# A nanobody against bacterial GDP-mannose pyrophosphatase

The binder covers a patch of β-sheet near the N terminus of bacterial GDP-mannose pyrophosphatase, where an exposed strand edge lies beside aromatic, aliphatic and acidic side chains.

Target sequence: MKPWEVLSAFQLISAPPWLEVFQEKVRLPSGRLIEDFYRVITPDFSVVVAVTLDGRLLMVRGYRHGPQRICLSAPAGLIEPGESPLVAAQRELLEETGYSSSEWVSLGSFTVDSNRQCGTAHIFLAKNTVQIATVKKDDAEELEVELIRPQDFLQAIRGSDVSTLATVGAISLAIAYGLD

Starting nanobody: QVQLVESGGGLVQAGGSLRLSCAVSGRSISDFIMGWFRQAPGKEREFVAGIFPSGRVIYVADSAKGRFTISRDNAKNSVYLQMDSLKPEDTALYYCAALSADNGFWTVDPDEYDYWGQGTQVTVSS

Predicted complex (target, then binder):
């Protein structure tokens, strides 16, 4: 089993850093050509599974424009130019919640969409988080901090509070590894 | 008049590293999708890596993925290929090439590239 070969591409949309769309010509291992395979490139981001000293998950409730509703999410944000995924994770946790940690574990990085790409999610576990600042409200990122028990996470999914795949995947992965 | 001049090739032992440079004159590299090709003895010229004006990179040679890094420096109007963990099969003449970026088209086909350097030899000994 061999990867496909990208032979050429047209850039249909160029709006960096937010969005690039390509129409690719690819050759399959069989020699078959696909003239119009589309790839969508969006920014990479970090996702934080943050655990408080008493074992609760530190979440944020706010509007997400993708699902177009108010939902419960793990702290997360785009990785800025020159910034490592870990530094972005630390910055976003602090900015969105006012919490910090000295104990970080990478849980891996994952492509968002198997066909389109759509960016890479970098997932981190932040252990023993403590509040070190108060959060300033921002119109575009109006968020409320909410602590939940890990055992309540599945009900948050079933109740449609959690509506983004990155949050589902990140929290589930962290629970599988063990939060402590 | 657009000119591309490669440098940085040489003889290196397997496992070693080289950094190839491509200095461009006459026009800004922001006008081009810049690429590195290589040609081993008896083989056709093959695409190794490319970089869009936006900074987006392309790596197509599977054996080079993860070992080679293309980058650009607008201030020096130059493109680089950092080659790590070199293997004897990386031995080739390495070329820098430029393709106009004005229509957003990229290709591995060397015949579509507008400007070429003379090449720099990379030889990797076992």
């Amino acid at each position: 089993m061999k990867p496909w070969e990208v032979l050429s591409a047209f850039q249909l949309i160029s709006a960096p850093p937010w969005l690039e769309v390509f129409q690719e010509k690819v050759r399959l291992p069989s020699g078959r050509l696909i003239e119009d395979f589309y790839r969508v490139i969006t920014p990479d981001f970090s996702v934080v599974v943050a655990v408080t000293l008493d074992g609760r998950l530190l979440m944020v409730r706010g509007y997400r424009h993708g699902p177009q509703r108010i939902c419960l999410s793990a702290p997360a944000g785009l990785i800025e130019p020159g910034e490592s995924p870990l530094v972005a994770a630390q910055r976003e946790l602090l900015e969105e919640t006012g919490y910090s940690s000295s104990e970080w574990v990478s849980l891996g990085s994952f492509t968002v969409d198997s066909n389109r790409q759509c960016g890479t999610a970098h997932i981190f576990l932040a252990k023993n988080t403590v509040q070190i600042a108060t959060v300033k409200k921002d119109d575009a990122e109006e968020l409320e901090v909410e602590l939940i028990r890990p055992q309540d996470f599945l009900q948050a999914i079933r109740g449609s509070d959690v509506s983004t795949l990155a949050t589902v995947g990140a929290i589930s992965l962290a629970i599988a590894y063990g939060l402590d | 008049q657009v000119q591309l001049v490669e440098s940085g090739g040489g003889l290196v032992q397997a496992g070693g590293s080289l950094r190839l440079s491509c200095a461009v004159s006459g026009r800004s590299i922001s006008d081009f999708i810049m690429g590195w090709f290589r040609q081993a003895p008896g083989k056709e010229r093959e695409f190794v890596a490319g970089i869009f004006p936006s900074g987006r990179v392309i790596y197509v040679a599977d054996s080079a993925k993860g070992r080679f890094t293309i980058s650009r420096d607008n201030a020096k109007n130059s493109v680089y290929l950092q080659m790590d963990s070199l293997k004897p099969e990386d031995t080739a003449l390495y070329y820098c090439a430029a393709l106009s970026a004005d229509n957003g088209f990229w290709t591995v086909d060397p015949d579509e590239y507008d400007y070429w350097g003379q090449g720099t030899q990379v030889t990797v000994s076992s």

Numbering is sequential along each chain, not an antibody scheme. The nanobody's CDR3 pairs its backbone with the target's Leu7, Ala9 and Gln11, while CDR2 meets the target's Glu20, Phe22 and Ile41. Every structure and binding outcome here comes from computation, not experiment. Each variant carries one edit to the nanobody and is compared with the parent, the best design so far.

## 1. Serine 100 to lysine

Ser100, in CDR3, makes no lasting contact with the target. The edit is predicted to be neutral, so the parent stays. Lysine finds no partner either, which probably explains the indifference.

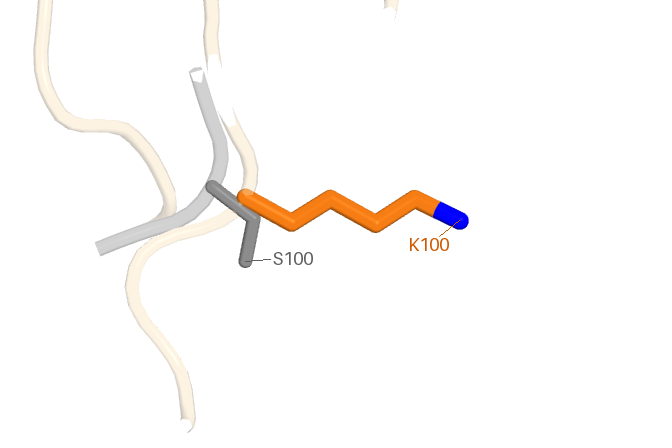
Serine 100 to lysine, with no target residue near enough to draw; in close-ups the old side chain is gray, the new one orange and target residues blue. Throughout, dashed lines are the polar contacts of just the one model drawn; the text goes by what most predictions agree on, which may be fewer bonds.

## 2. Threonine 107 to serine

Thr107, in CDR3, hydrogen-bonds to the backbone of the target's Leu7 and rests against its Ser8. Predicted affinity increases, and this variant becomes the parent. Serine keeps the hydrogen bond but gives up the packing. In CDR2, Ile58 replaces Arg56 against the target's Phe22, and Tyr59 reaches the target's Val6 and Ala9. The benefit may come from this resettling.

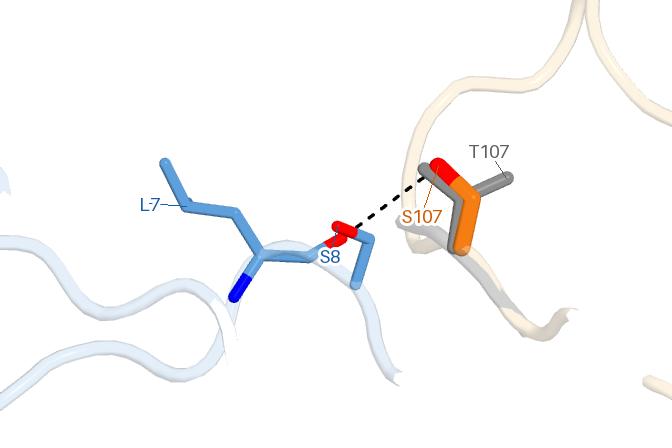
Threonine 107 to serine, with the target's Leu7 and Ser8.

## 3. Phenylalanine 105 to glutamate

Phe105, in CDR3, lies against the target's Ser8 and Phe10. The variant is expected to be a much weaker binder and is discarded. It cannot be placed reliably on the target, plausibly because a carboxylate is a poor substitute for a ring beside the target's Phe10.

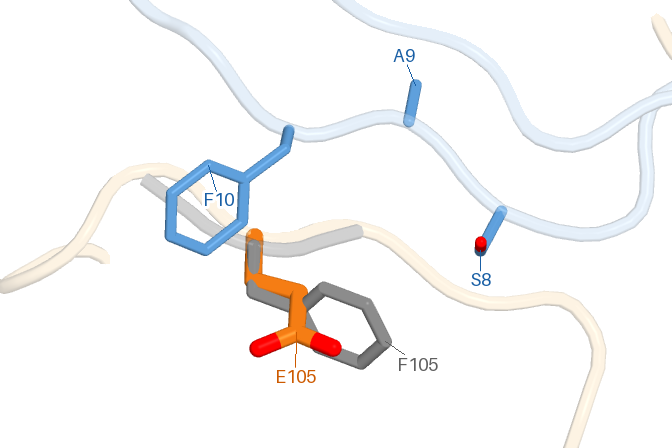
Phenylalanine 105 to glutamate, with the target's Ser8, Ala9 and Phe10.

## 4. Isoleucine 58 to leucine

Ile58, in CDR2, touches the target's Phe22. This edit is predicted to be beneficial and is carried forward. Leucine keeps that contact and the binder's Arg56 regains it, although Tyr59 loses its contact with the target's Ala9 and a hydrogen bond to its Glu24. This mixed exchange does not clearly explain the gain.

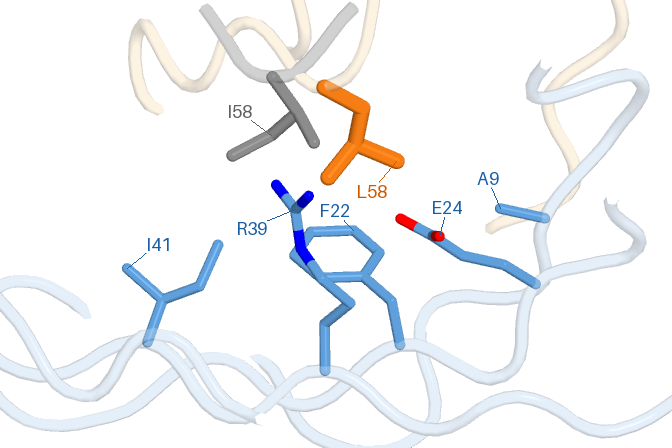
Isoleucine 58 to leucine, with target residues including Phe22, Glu24 and Ile41.

## 5. Serine 107 to leucine

In the current parent, Ser107 only grazes the target's Leu7 and Ser8. Predicted affinity decreases sharply, and serine stays. No dependable binding mode emerges; leucine has no hydroxyl and may be too bulky beside the paired backbones.

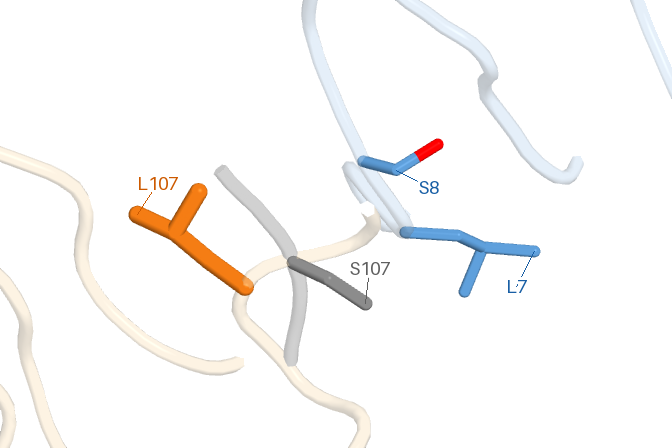
Serine 107 to leucine, overlaid on the parent's pose, with the target's Leu7 and Ser8.

## 6. Serine 107 to glycine

This edit removes the side chain that brushes the target's Leu7 and Ser8. It is predicted to be strongly deleterious and is dropped. The placement is again uncertain. Bulk cannot be the cause here, so the loop may need a hydroxyl, or glycine may make it too flexible.

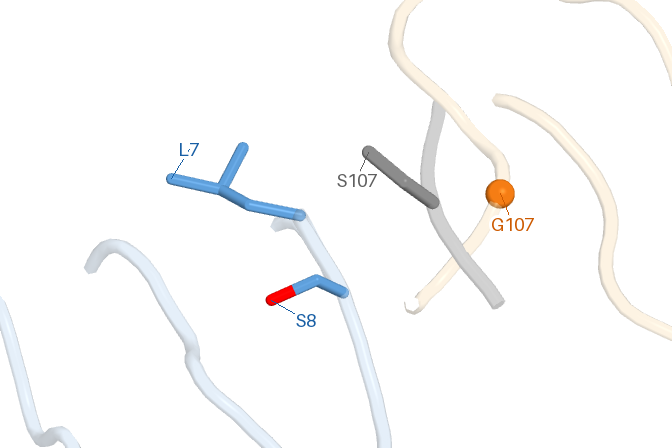
Serine 107 to glycine, overlaid on the parent's pose, with the target's Leu7 and Ser8.

## 7. Phenylalanine 105 to glutamate

The edit from variant 3 returns, now alongside Leu58, with Phe105 still against the target's Ser8 and Phe10. Once more predicted affinity decreases steeply, leaving the parent in place. The model again settles on no reliable complex, suggesting that this site resists a negative charge in either background.

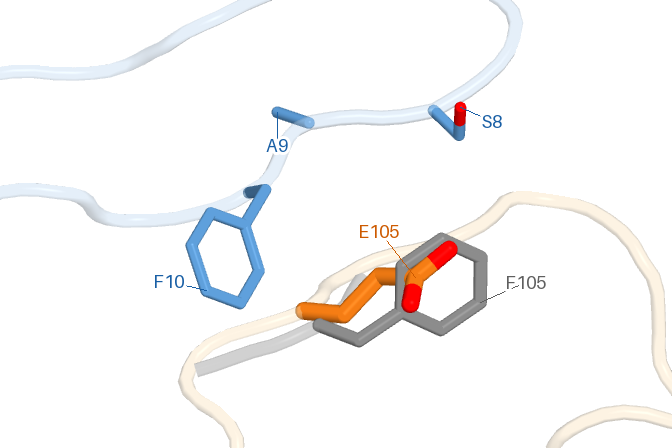
Phenylalanine 105 to glutamate in the Leu58 parent, with the target's Ser8, Ala9 and Phe10.

## 8. Serine 107 to threonine

The original residue replaces Ser107, which sits lightly by the target's Leu7 and Ser8. Predicted affinity is essentially unchanged, so serine remains. Threonine restores the hydrogen bond to the Leu7 backbone and the packing against Ser8. Serine's earlier advantage apparently depends on context, and either small hydroxyl-bearing residue serves here.

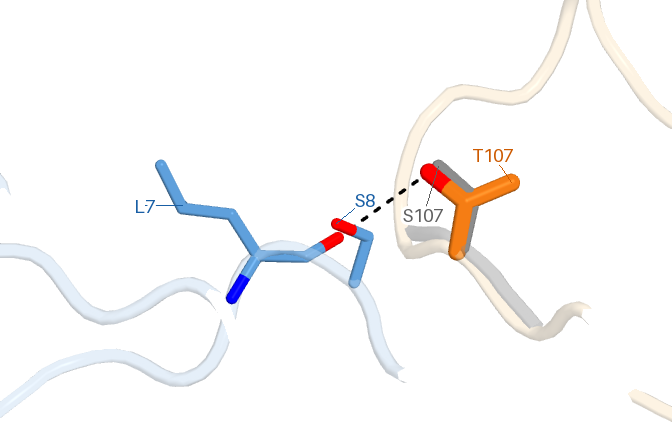
Serine 107 to threonine, with the target's Leu7 and Ser8.

## 9. Tryptophan 106 to alanine

Trp106, in CDR3, covers the target's Val6, Ser8 and Ala9 and shares a main-chain hydrogen bond with Ala9. The variant is expected to be a weaker binder and is set aside. The hydrogen bond survives, but the packing goes, and the binder's Leu58 leaves the target's Phe22. Backbone pairing alone probably cannot make up for the indole's broad surface.

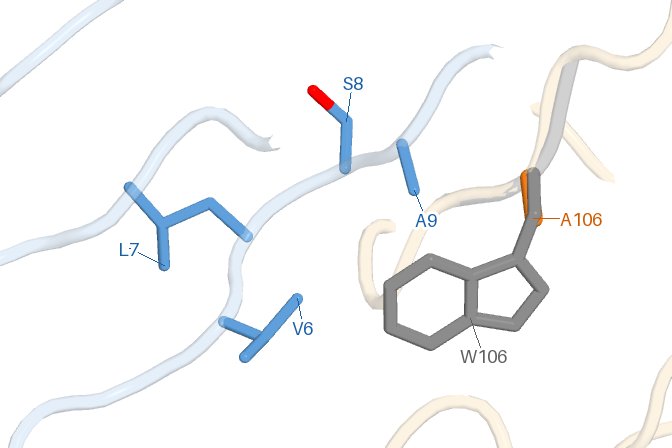
Tryptophan 106 to alanine, with the target's Val6 through Ala9.

## 10. Phenylalanine 52 to tyrosine

Phe52, in CDR2, sits against the target's Gln11 and Phe22. The edit is predicted to be highly deleterious and is not kept. Tyrosine holds Phe22 but loses Gln11. The binder's Ser54 also loses its hydrogen bond to the target's Glu20, and Leu58 slips off Phe22. The added hydroxyl may not fit, displacing the loop.

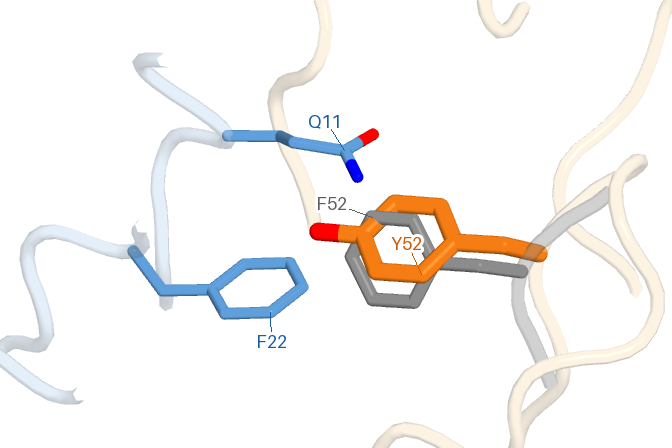
Phenylalanine 52 to tyrosine, with the target's Gln11 and Phe22.

## 11. Leucine 58 to threonine

Leu58 leans on the target's Phe22. The variant is expected to be a stronger binder and becomes the parent. Threonine has no persistent target contact, but its neighbors rearrange. The binder's Val57 takes over the target's Phe22 and Ile41 from Arg56, which gives up its salt bridge with the target's Glu20 and moves to Pro17. The smaller residue may let valine make a better hydrophobic fit.

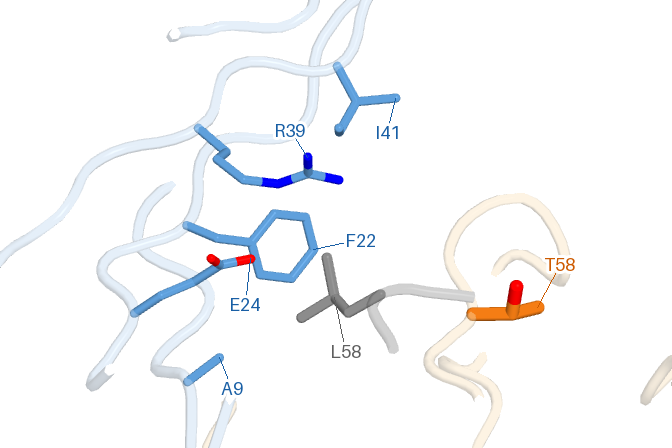
Leucine 58 to threonine, with target residues including Phe22, Glu24 and Ile41.

## 12. Phenylalanine 105 to isoleucine

Phe105 still spans the target's Ser8 and Phe10. Predicted affinity decreases, so phenylalanine stays. Isoleucine touches Phe10 but not Ser8, and a new contact between the binder's Tyr59 and the target's Ala9 does not compensate. Hydrophobicity seems only part of the requirement, with the ring's shape mattering too.

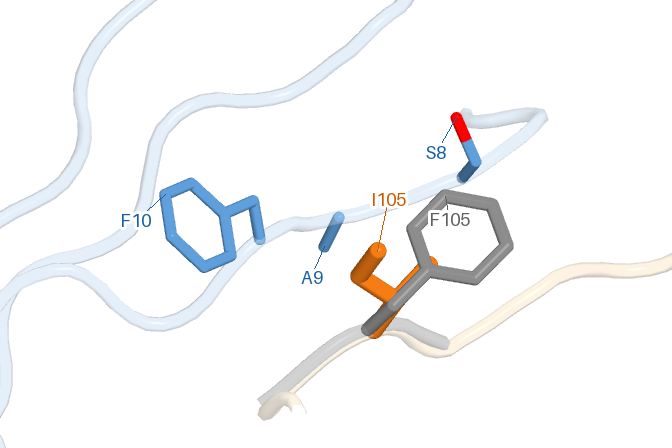
Phenylalanine 105 to isoleucine, with the target's Ser8, Ala9 and Phe10.

## 13. Glycine 104 to isoleucine

Gly104, in CDR3, forms a main-chain hydrogen bond with the target's Gln11. The edit is predicted to be deleterious and is left behind. The bond persists, so the contacts do not explain the loss; a branched residue may strain a backbone shape that suits glycine.

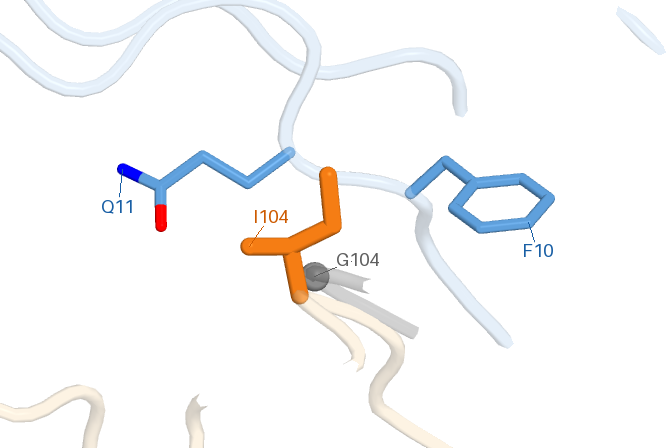
Glycine 104 to isoleucine, with the target's Phe10 and Gln11.

## 14. Valine 108 to arginine

Val108, in CDR3, meets the target's Leu7 through both packing and backbone pairing. The edit is predicted to be neutral, and the parent stands. Arginine keeps both interactions, adds a salt bridge to the target's Glu5 and hydrogen-bonds to its Val6 backbone. The binder's Asp62 no longer sits near the like-charged Glu5, and Tyr59 gains the target's Ala9. Desolvating and ordering a long, charged side chain may cancel these gains.

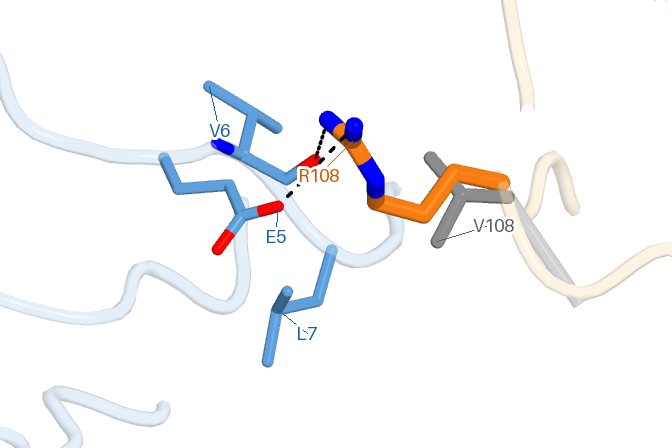
Valine 108 to arginine, with the target's Glu5, Val6 and Leu7.

## 15. Tryptophan 106 to methionine

Trp106 now lies along the target's Val6 through Ala9, still pairing with the Ala9 backbone. The variant is expected to be a weaker binder and is not retained. Methionine keeps only the backbone bond, though the binder's Phe52 and Tyr59 both gain contact with Ala9. As with alanine, the missing ring surface is the likely cost.

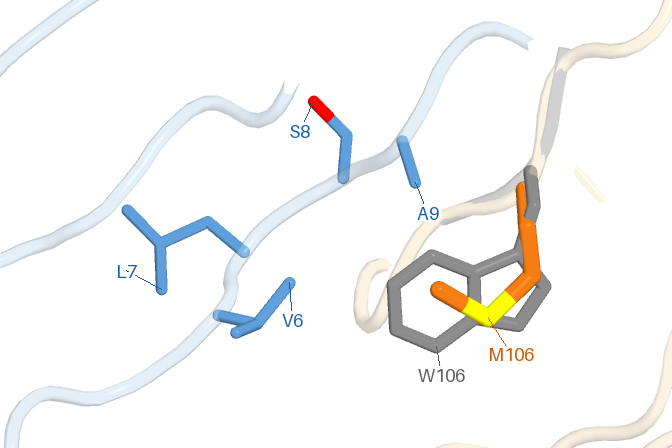
Tryptophan 106 to methionine, with the target's Val6 through Ala9.

## The final design

The best design is variant 11, which differs from the start by threonine 107 to serine and isoleucine 58 to threonine. It is expected to be a much stronger binder than the start, and its interface is modelled with confidence.

Final nanobody: QVQLVESGGGLVQAGGSLRLSCAVSGRSISDFIMGWFRQAPGKEREFVAGIFPSGRVTYVADSAKGRFTISRDNAKNSVYLQMDSLKPEDTALYYCAALSADNGFWSVDPDEYDYWGQGTQVTVSS

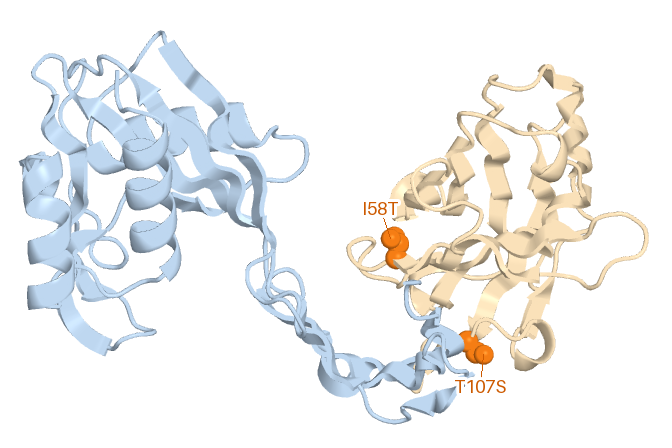
The final complex, with the target pale blue, the binder pale orange and side chains that differ from the start as orange spheres.

## What this target wants

The predictions favor a CDR3 that pairs through binder positions 104, 106 and 108 with the backbone of the target's Gln11, Ala9 and Leu7. They favor glycine at 104, phenylalanine at 105 against the target's Phe10, tryptophan at 106 along the strand, and serine or threonine at 107. Position 108 accepts valine or arginine, and position 100 serine or lysine.

In CDR2, they favor phenylalanine at 52 and threonine at 58, with Val57 covering the target's Phe22 and Ile41. The binder's Ser54 and Tyr59 hydrogen-bond to the target's Glu20 and Glu24, though neither position is varied.

The edits to avoid are glutamate at 105, tyrosine at 52 and leucine or glycine at 107, followed by isoleucine at 104 or 105 and smaller residues at 106. In these predictions, preserving the aromatic packing matters more than adding a salt bridge.